A phenylalanine sits on a strand of the yeast (Saccharomyces cerevisiae) small ribosomal subunit protein eS27A, with a second phenylalanine and several polar loops close by. This protein is our target, and a 93-residue minibinder lays its second and third helices across that patch.

Target sequence: MVLVQDLLHPTAASEARKHKLKTLVQGPRSYFLDVKCPGCLNITTVFSHAQTAVTCESCSTILCTPTGGKAKLSEGTSFRRK

Starting binder: SSYAYNAVVDFARDVKRYDPEALDRMVEFADWARRNPKKASKGDFLAELRVTKEDTPGVSDDLFNRAIDALRGSSKDDTMDAFADATYYVKNQ

Modelled complex:
Amino acid sequence: MVLVQDLLHPTAASEARKHKLKTLVQGPRSYFLDVKCPGCLNITTVFSHAQTAVTCESCSTILCTPTGGKAKLSEGTSFRRK
Amino acid sequence: SSYAYNAVVDFARDVKRYDPEALDRMVEFADWARRNPKKASKGDFLAELRVTKEDTPGVSDDLFNRAIDALRGSSKDDTMDAFADATYYVKNQ
């Protein structure tokens, strides 16, 4: 087996260590949330870094608003990370 | 467009070499976006690329910049197609 591709990335080990340190400090990884609307109790799946406001499909209540990073959940919403 | 598709392919290959779990998160995002095309915005695709690059700092800055610029210059539908098709192609290599 030829490992030529691995030789072209000589900093992989140091970058892996840097990545692990970011995980310990709350890294930037993306994920999905199930968010329960406080008004109608419907569940909406929300992207962790949503770039537009997400509203409840049933009642149009705003569930989250964008920031420059992770979206901010509206007050009164409950959620579970998926 | 074939340019956007190829730009994401090149980026996703570098991501796969650096951290296959980061590629898996791109796949999960593509799956969500296809299932929820009205909820997924173009900005969400750009945000996923940015988060992926932050998670994989050893991945080429040039490949990241090409992918981000290509998707930024594309329509939402073209962005979704390029991102998802390229990500799935690389995952299945």

Every structure and outcome here is a computed prediction, untested by experiment.

## Round 1: R17F

Q: Is R17F predicted to hurt or help binding?

A: It hurts, badly. Neither side chain at this helix 1 position steadily touches the target. Binder Val51 loses target Ser30 and binder Asp55 loses target Arg29, but that hardly explains so large a drop.

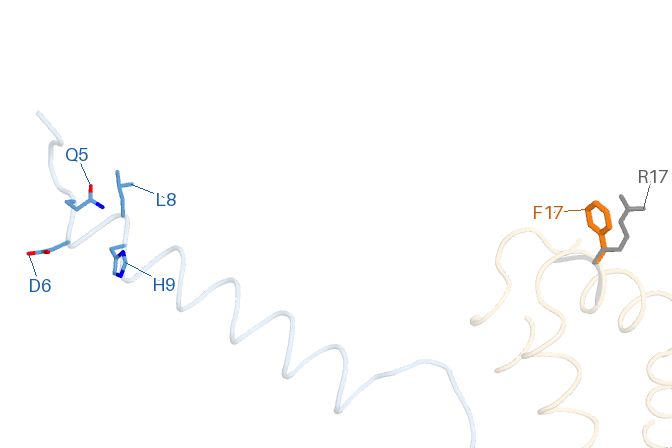
R17F, with the old side chain gray, the new one orange, and target Gln5, Asp6, Leu8 and His9 blue. Dashes in these pictures mark polar contacts in a single prediction; the text follows the consensus of the predictions, so the two can differ.

## Round 2: A47L

Q: Does A47L outperform the starting design in modelled binding?

A: No, it falls far short. Binder Ala47, on helix 3, rests against target Gln51. With leucine the binder cannot be reliably placed, suggesting there is little spare room here.

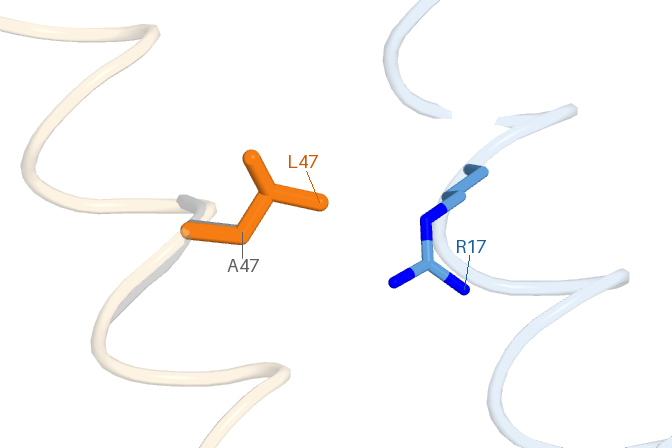
A47L, binders overlaid, with target Arg17.

## Round 3: D55Y

Q: Does D55Y reduce predicted affinity?

A: Yes. On helix 3, tyrosine keeps aspartate's contacts with target Pro28 and Arg29, adding hydrogen bonds to Arg29 and the target's Lys22 backbone. But the binder shifts, and its Lys39 loses a salt bridge to target Glu57. Although other bridges form, the rearrangement apparently costs more than it returns.

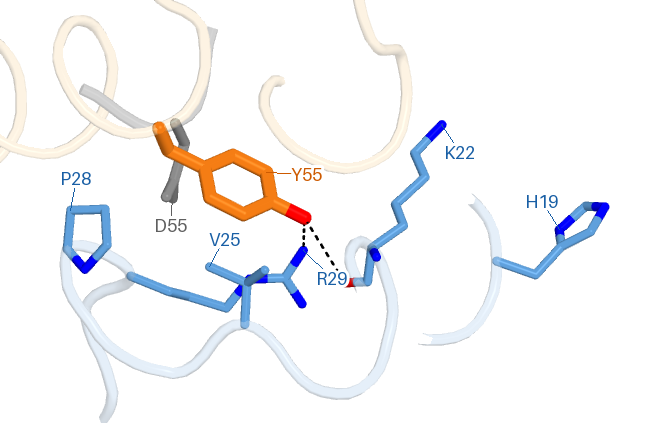
D55Y with target Lys22, Pro28 and Arg29.

## Round 4: E28R

Q: Is E28R a predicted upgrade or downgrade?

A: An upgrade, and it enters the working design. Binder Glu28, on helix 2, lay against target Phe32; arginine only grazes that ring, and the binder shifts. The new seating may help, but the contacts leave the gain unexplained.

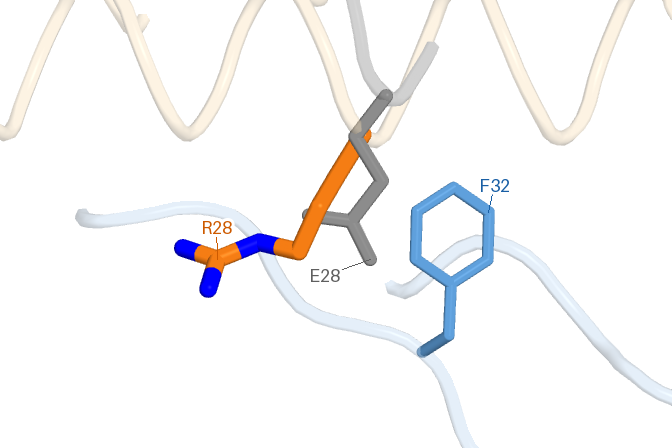
E28R with target Phe32.

## Round 5: W32L

Q: Suppose we introduce W32L. What happens to binding?

A: It is predicted to weaken greatly. Binder Trp32, on helix 2, covers target Phe32 and Phe47. Leucine yields no trustworthy arrangement, probably because it lacks a broad ring to span them.

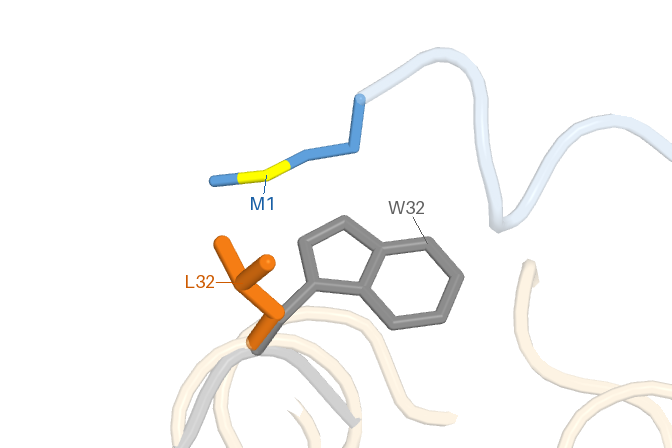
W32L, binders overlaid, with target Met1.

## Round 6: D44Y

Q: Would you expect D44Y to destabilise the complex?

A: Yes, severely, in the model. Binder Asp44, on helix 3, touches target Phe47 and hydrogen-bonds to the backbone of target Gln51. Tyrosine leaves the docking uncertain, and may be too bulky to reproduce that bond.

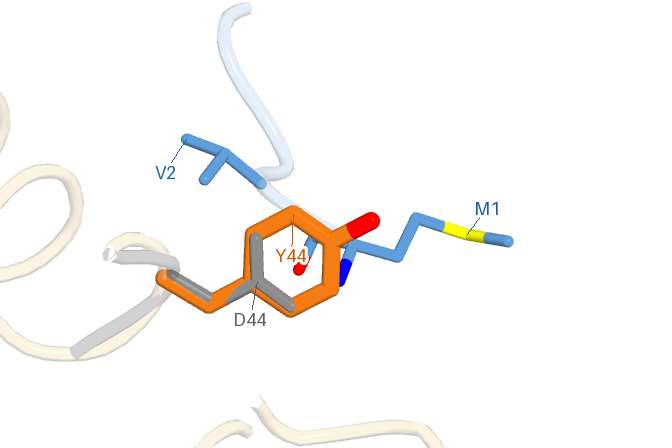
D44Y, binders overlaid, with target Met1 and Val2.

## Round 7: F29A

Q: Does F29A help or hurt computed binding?

A: It hurts greatly. Binder Phe29, on helix 2, meets target Phe47. Alanine presumably leaves a hole in this hydrophobic cluster, and no convincing placement emerges.

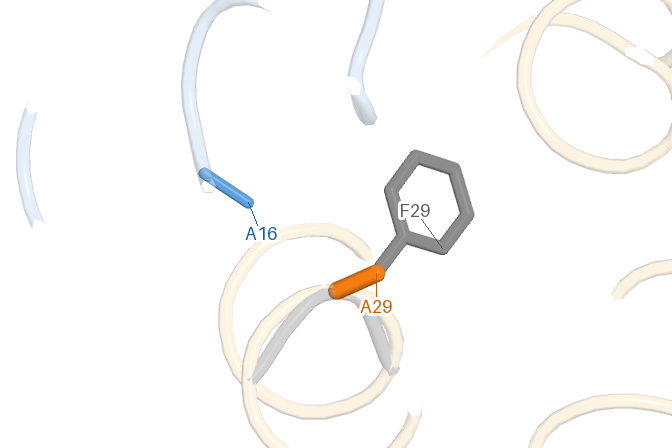
F29A, binders overlaid, with target Ala16.

## Round 8: K39T, L46M and D55E

Q: Do K39T, L46M and D55E together outperform the working design?

A: Yes, predicted binding improves, and all three carry forward. Binder loop position 39 trades its salt bridge with target Glu57 for packing against target Val54. On helix 3, position 46 has no steady contact before or after, while position 55 keeps target Arg29 and loses Pro28.

Meanwhile, binder Lys38 takes over the bridge, and binder Trp32 now touches target Thr45 and hydrogen-bonds to its backbone. This round cannot assign credit to any single substitution.

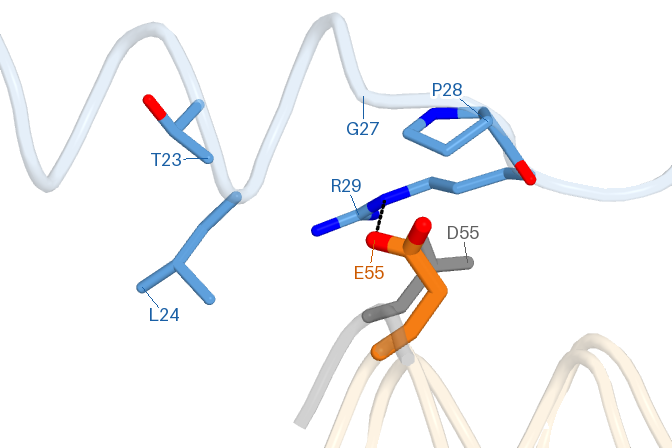
D55E with target Gly27, Pro28 and Arg29.

## Round 9: D44H

Q: Does D44H lower the expected affinity?

A: Yes, sharply, and the binder's position becomes uncertain. Like tyrosine, histidine brings a ring where compact, negatively charged aspartate seems to fit against target Phe47 and the Gln51 backbone.

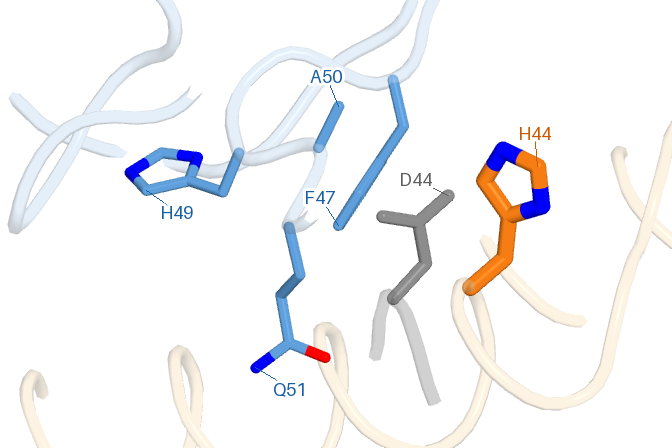
D44H with target Phe47, His49 and Gln51.

## Round 10: D19Q

Q: For modelled binding, is D19Q an upgrade or a downgrade?

A: Neither; a sideways move, and it is not kept. Neither residue in this binder loop steadily engages the target. Contacts change elsewhere, including loss of binder Lys38's bridge to target Glu57, with little net effect.

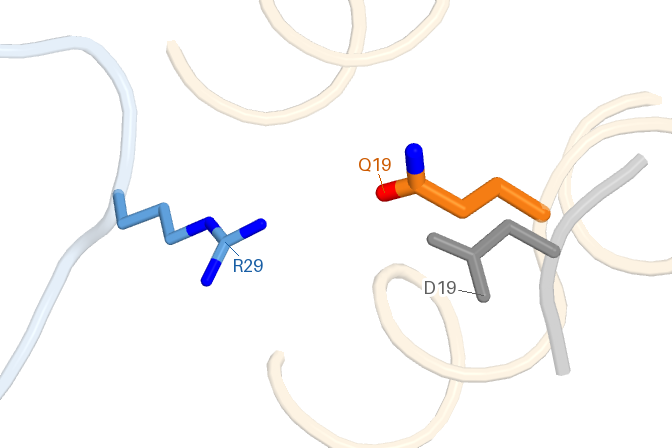
D19Q with target Arg29.

## Round 11: S41Q

Q: Suppose the binder carries S41Q. How does binding respond?

A: It is expected to weaken slightly. Serine and glutamine both touch target Thr52 from this binder loop, so the contacts offer no clear reason.

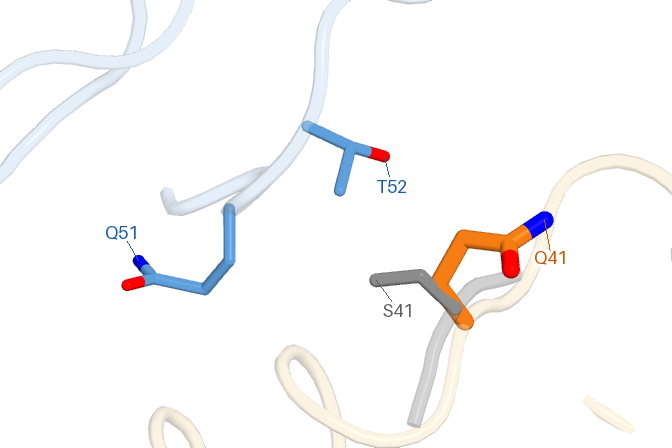
S41Q with target Gln51 and Thr52.

## Round 12: F29L

Q: Would you expect F29L to destabilise the complex?

A: No, predicted stability stays about the same, and binder Phe29 remains. Leucine still reaches target Phe32 and Phe47, suggesting that hydrophobic bulk can serve without a ring, though new contacts from binder Tyr18 and Asp19 may also compensate.

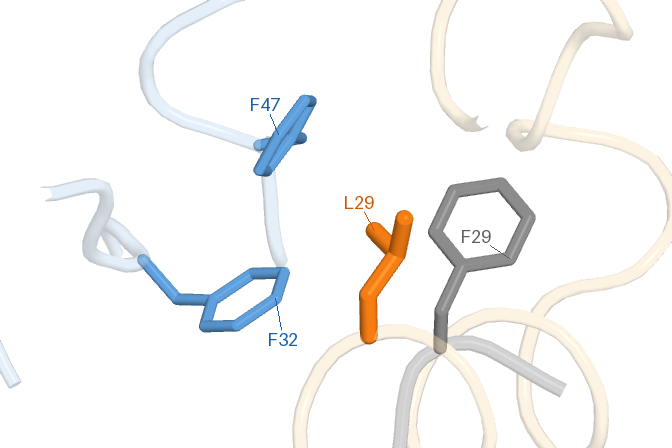
F29L with target Phe32 and Phe47.

## Round 13: W32G

Q: Is W32G expected to hurt or help binding?

A: It hurts severely, leaving no dependable docking. Glycine has nothing to replace tryptophan's packing against target Phe32, Thr45 and Phe47, or its hydrogen bond to the Thr45 backbone.

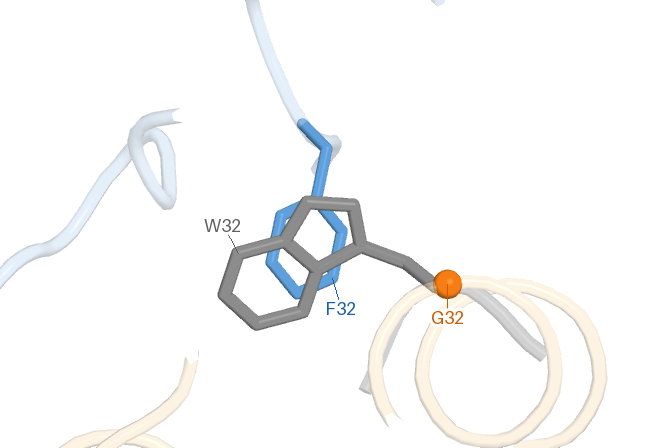
W32G, binders overlaid, with target Phe32.

## Round 14: E55D

Q: Does E55D outperform the working design in predicted binding?

A: Yes, slightly, and it is kept. Both acids lie against target Arg29, and binder Ser41 loses target Thr52, so the contacts do not explain the gain. This reversal suggests that round 8 owes its improvement to K39T, L46M or both.

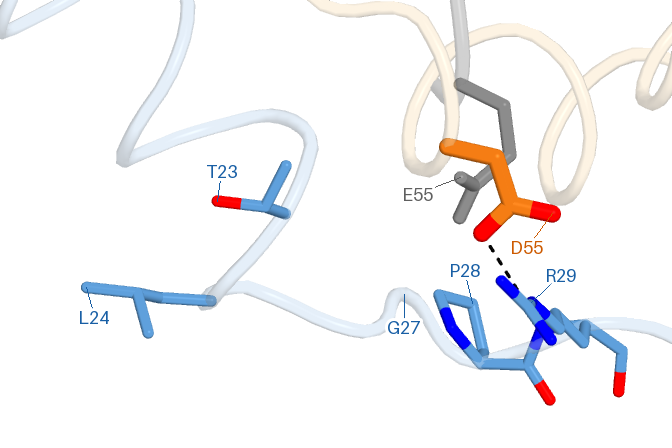
E55D with target Gly27, Pro28 and Arg29.

## Round 15: W32Y

Q: Does W32Y reduce computed affinity?

A: Yes, slightly. Tyrosine still covers target Phe32, Thr45 and Phe47, hydrogen-bonding to the backbones of the last two. Binder Arg28, however, loses target Phe32 and a bond to the target's Ser30 backbone. An aromatic ring with a hydrogen-bond donor seems to preserve most of what leucine and glycine cannot.

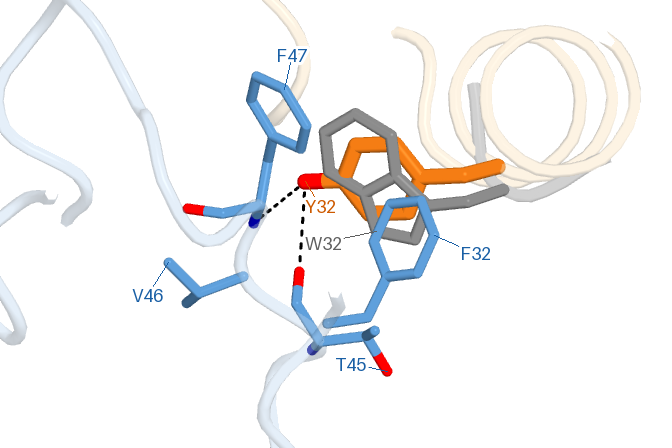
W32Y with target Phe32, Thr45 and Phe47.

## Round 16: D55T

Q: Is D55T an upgrade or a downgrade?

A: Neither; predicted binding holds level, and binder Asp55 stays. Threonine touches target Pro28 instead of Arg29, so a negative charge seems optional here.

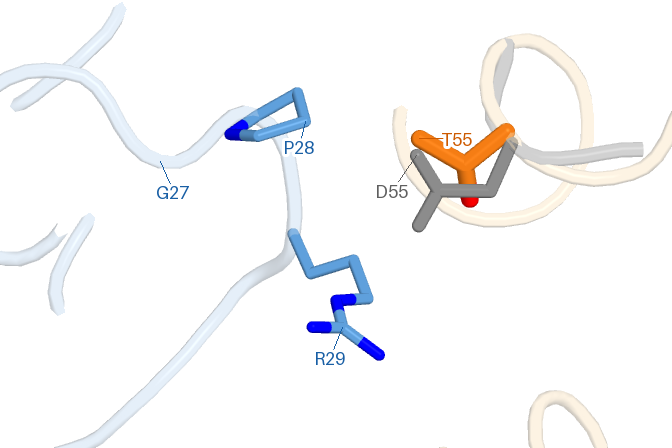
D55T with target Gly27, Pro28 and Arg29.

## Round 17: V51W

Q: Suppose we make V51W. What becomes of binding?

A: It is predicted to weaken greatly. Binder Val51, on helix 3, nestles among target Arg29, Ser30 and His49. Tryptophan probably overfills that space, and the model cannot settle on a placement.

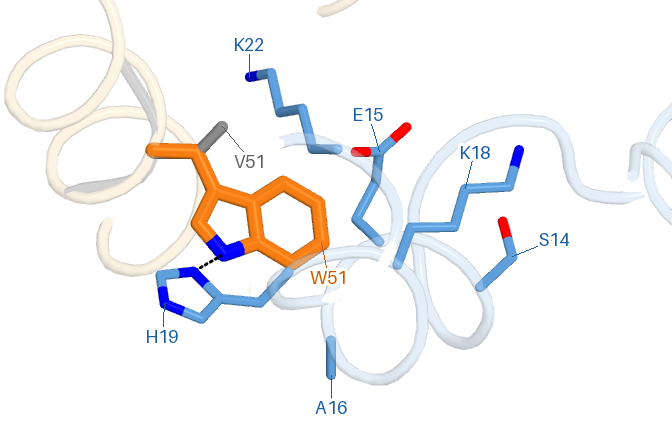
V51W, binders overlaid, with target Lys18, His19 and Lys22.

## Round 18: Y18D

Q: Should we expect Y18D to destabilise the complex?

A: No, computed stability is about unchanged, and the substitution is not adopted. On helix 1, tyrosine has no steady partner, whereas aspartate gains a salt bridge and a backbone hydrogen bond with target Lys20. Such peripheral pairs may gain little over contact with water.

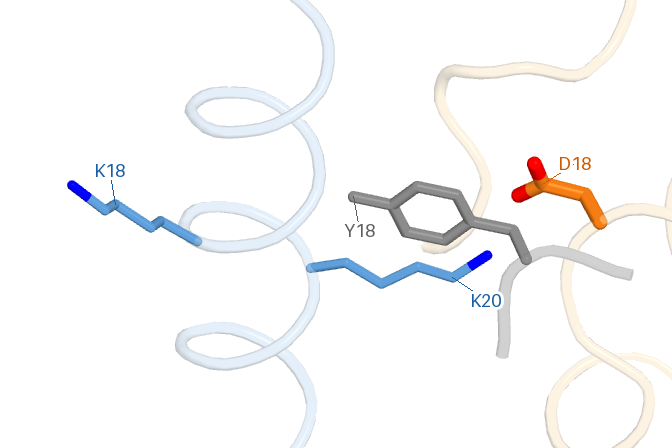
Y18D with target Lys18 and Lys20.

## Round 19: F29Y

Q: Does F29Y hurt or help predicted binding?

A: It hurts greatly. The ring still meets target Phe32 and Phe47, but binder Arg28 loses its bond to target Ser30, and binder Asp55 loses target Arg29. Since leucine is tolerated, the likely trouble is a polar hydroxyl in a hydrophobic space.

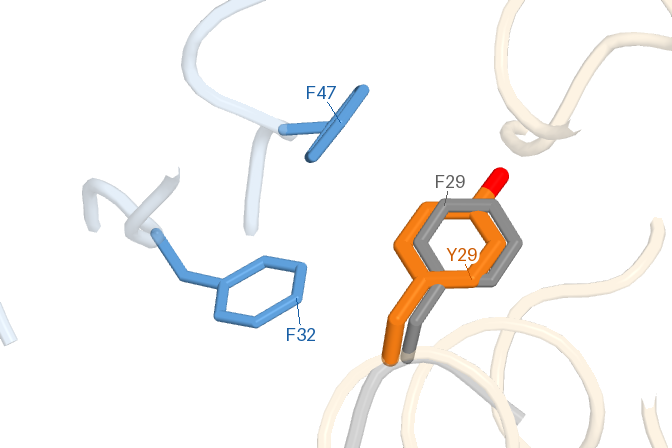
F29Y with target Phe32 and Phe47.

## What the target asks of a binder

The best design is the working design from round 14. It carries E28R, K39T and L46M, and is predicted to bind far better than the start, with a confidently modelled interface.

Final binder: SSYAYNAVVDFARDVKRYDPEALDRMVRFADWARRNPKTASKGDFMAELRVTKEDTPGVSDDLFNRAIDALRGSSKDDTMDAFADATYYVKNQ

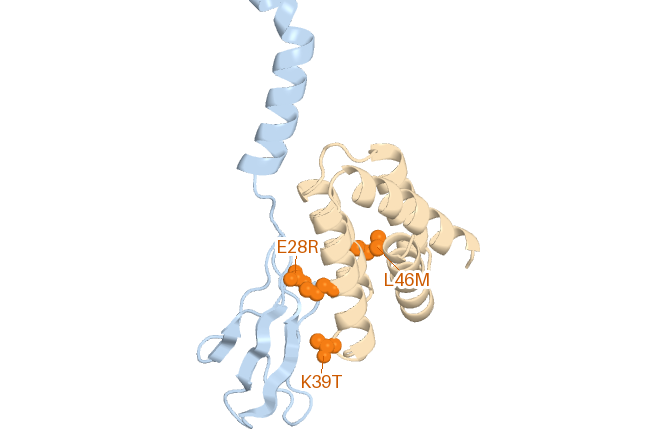
The final complex, target pale blue and binder pale orange, with side chains that differ from the start as orange spheres.

The predictions favor a hydrophobic core over target Phe32 and Phe47. Binder position 32 does best with tryptophan, which also hydrogen-bonds to the target backbone, and tyrosine comes close. Position 29 needs a sizeable nonpolar side chain, phenylalanine or leucine.

Along binder helix 3, they favor compact residues: Asp44 at the backbone of target Gln51, Ala47 against that same residue, and Val51 among target Arg29, Ser30 and His49. Around the edge, they favor binder Arg28, Thr39 and Met46 (the last two tried only together), and aspartate or threonine at 55.

In the binder, they argue against alanine or tyrosine at 29, losing the ring at 32, added bulk at 44, 47 or 51, tyrosine at 55, and phenylalanine at 17, even though that position makes no steady contact. Extra polar contacts at the periphery do not by themselves promise better predicted binding.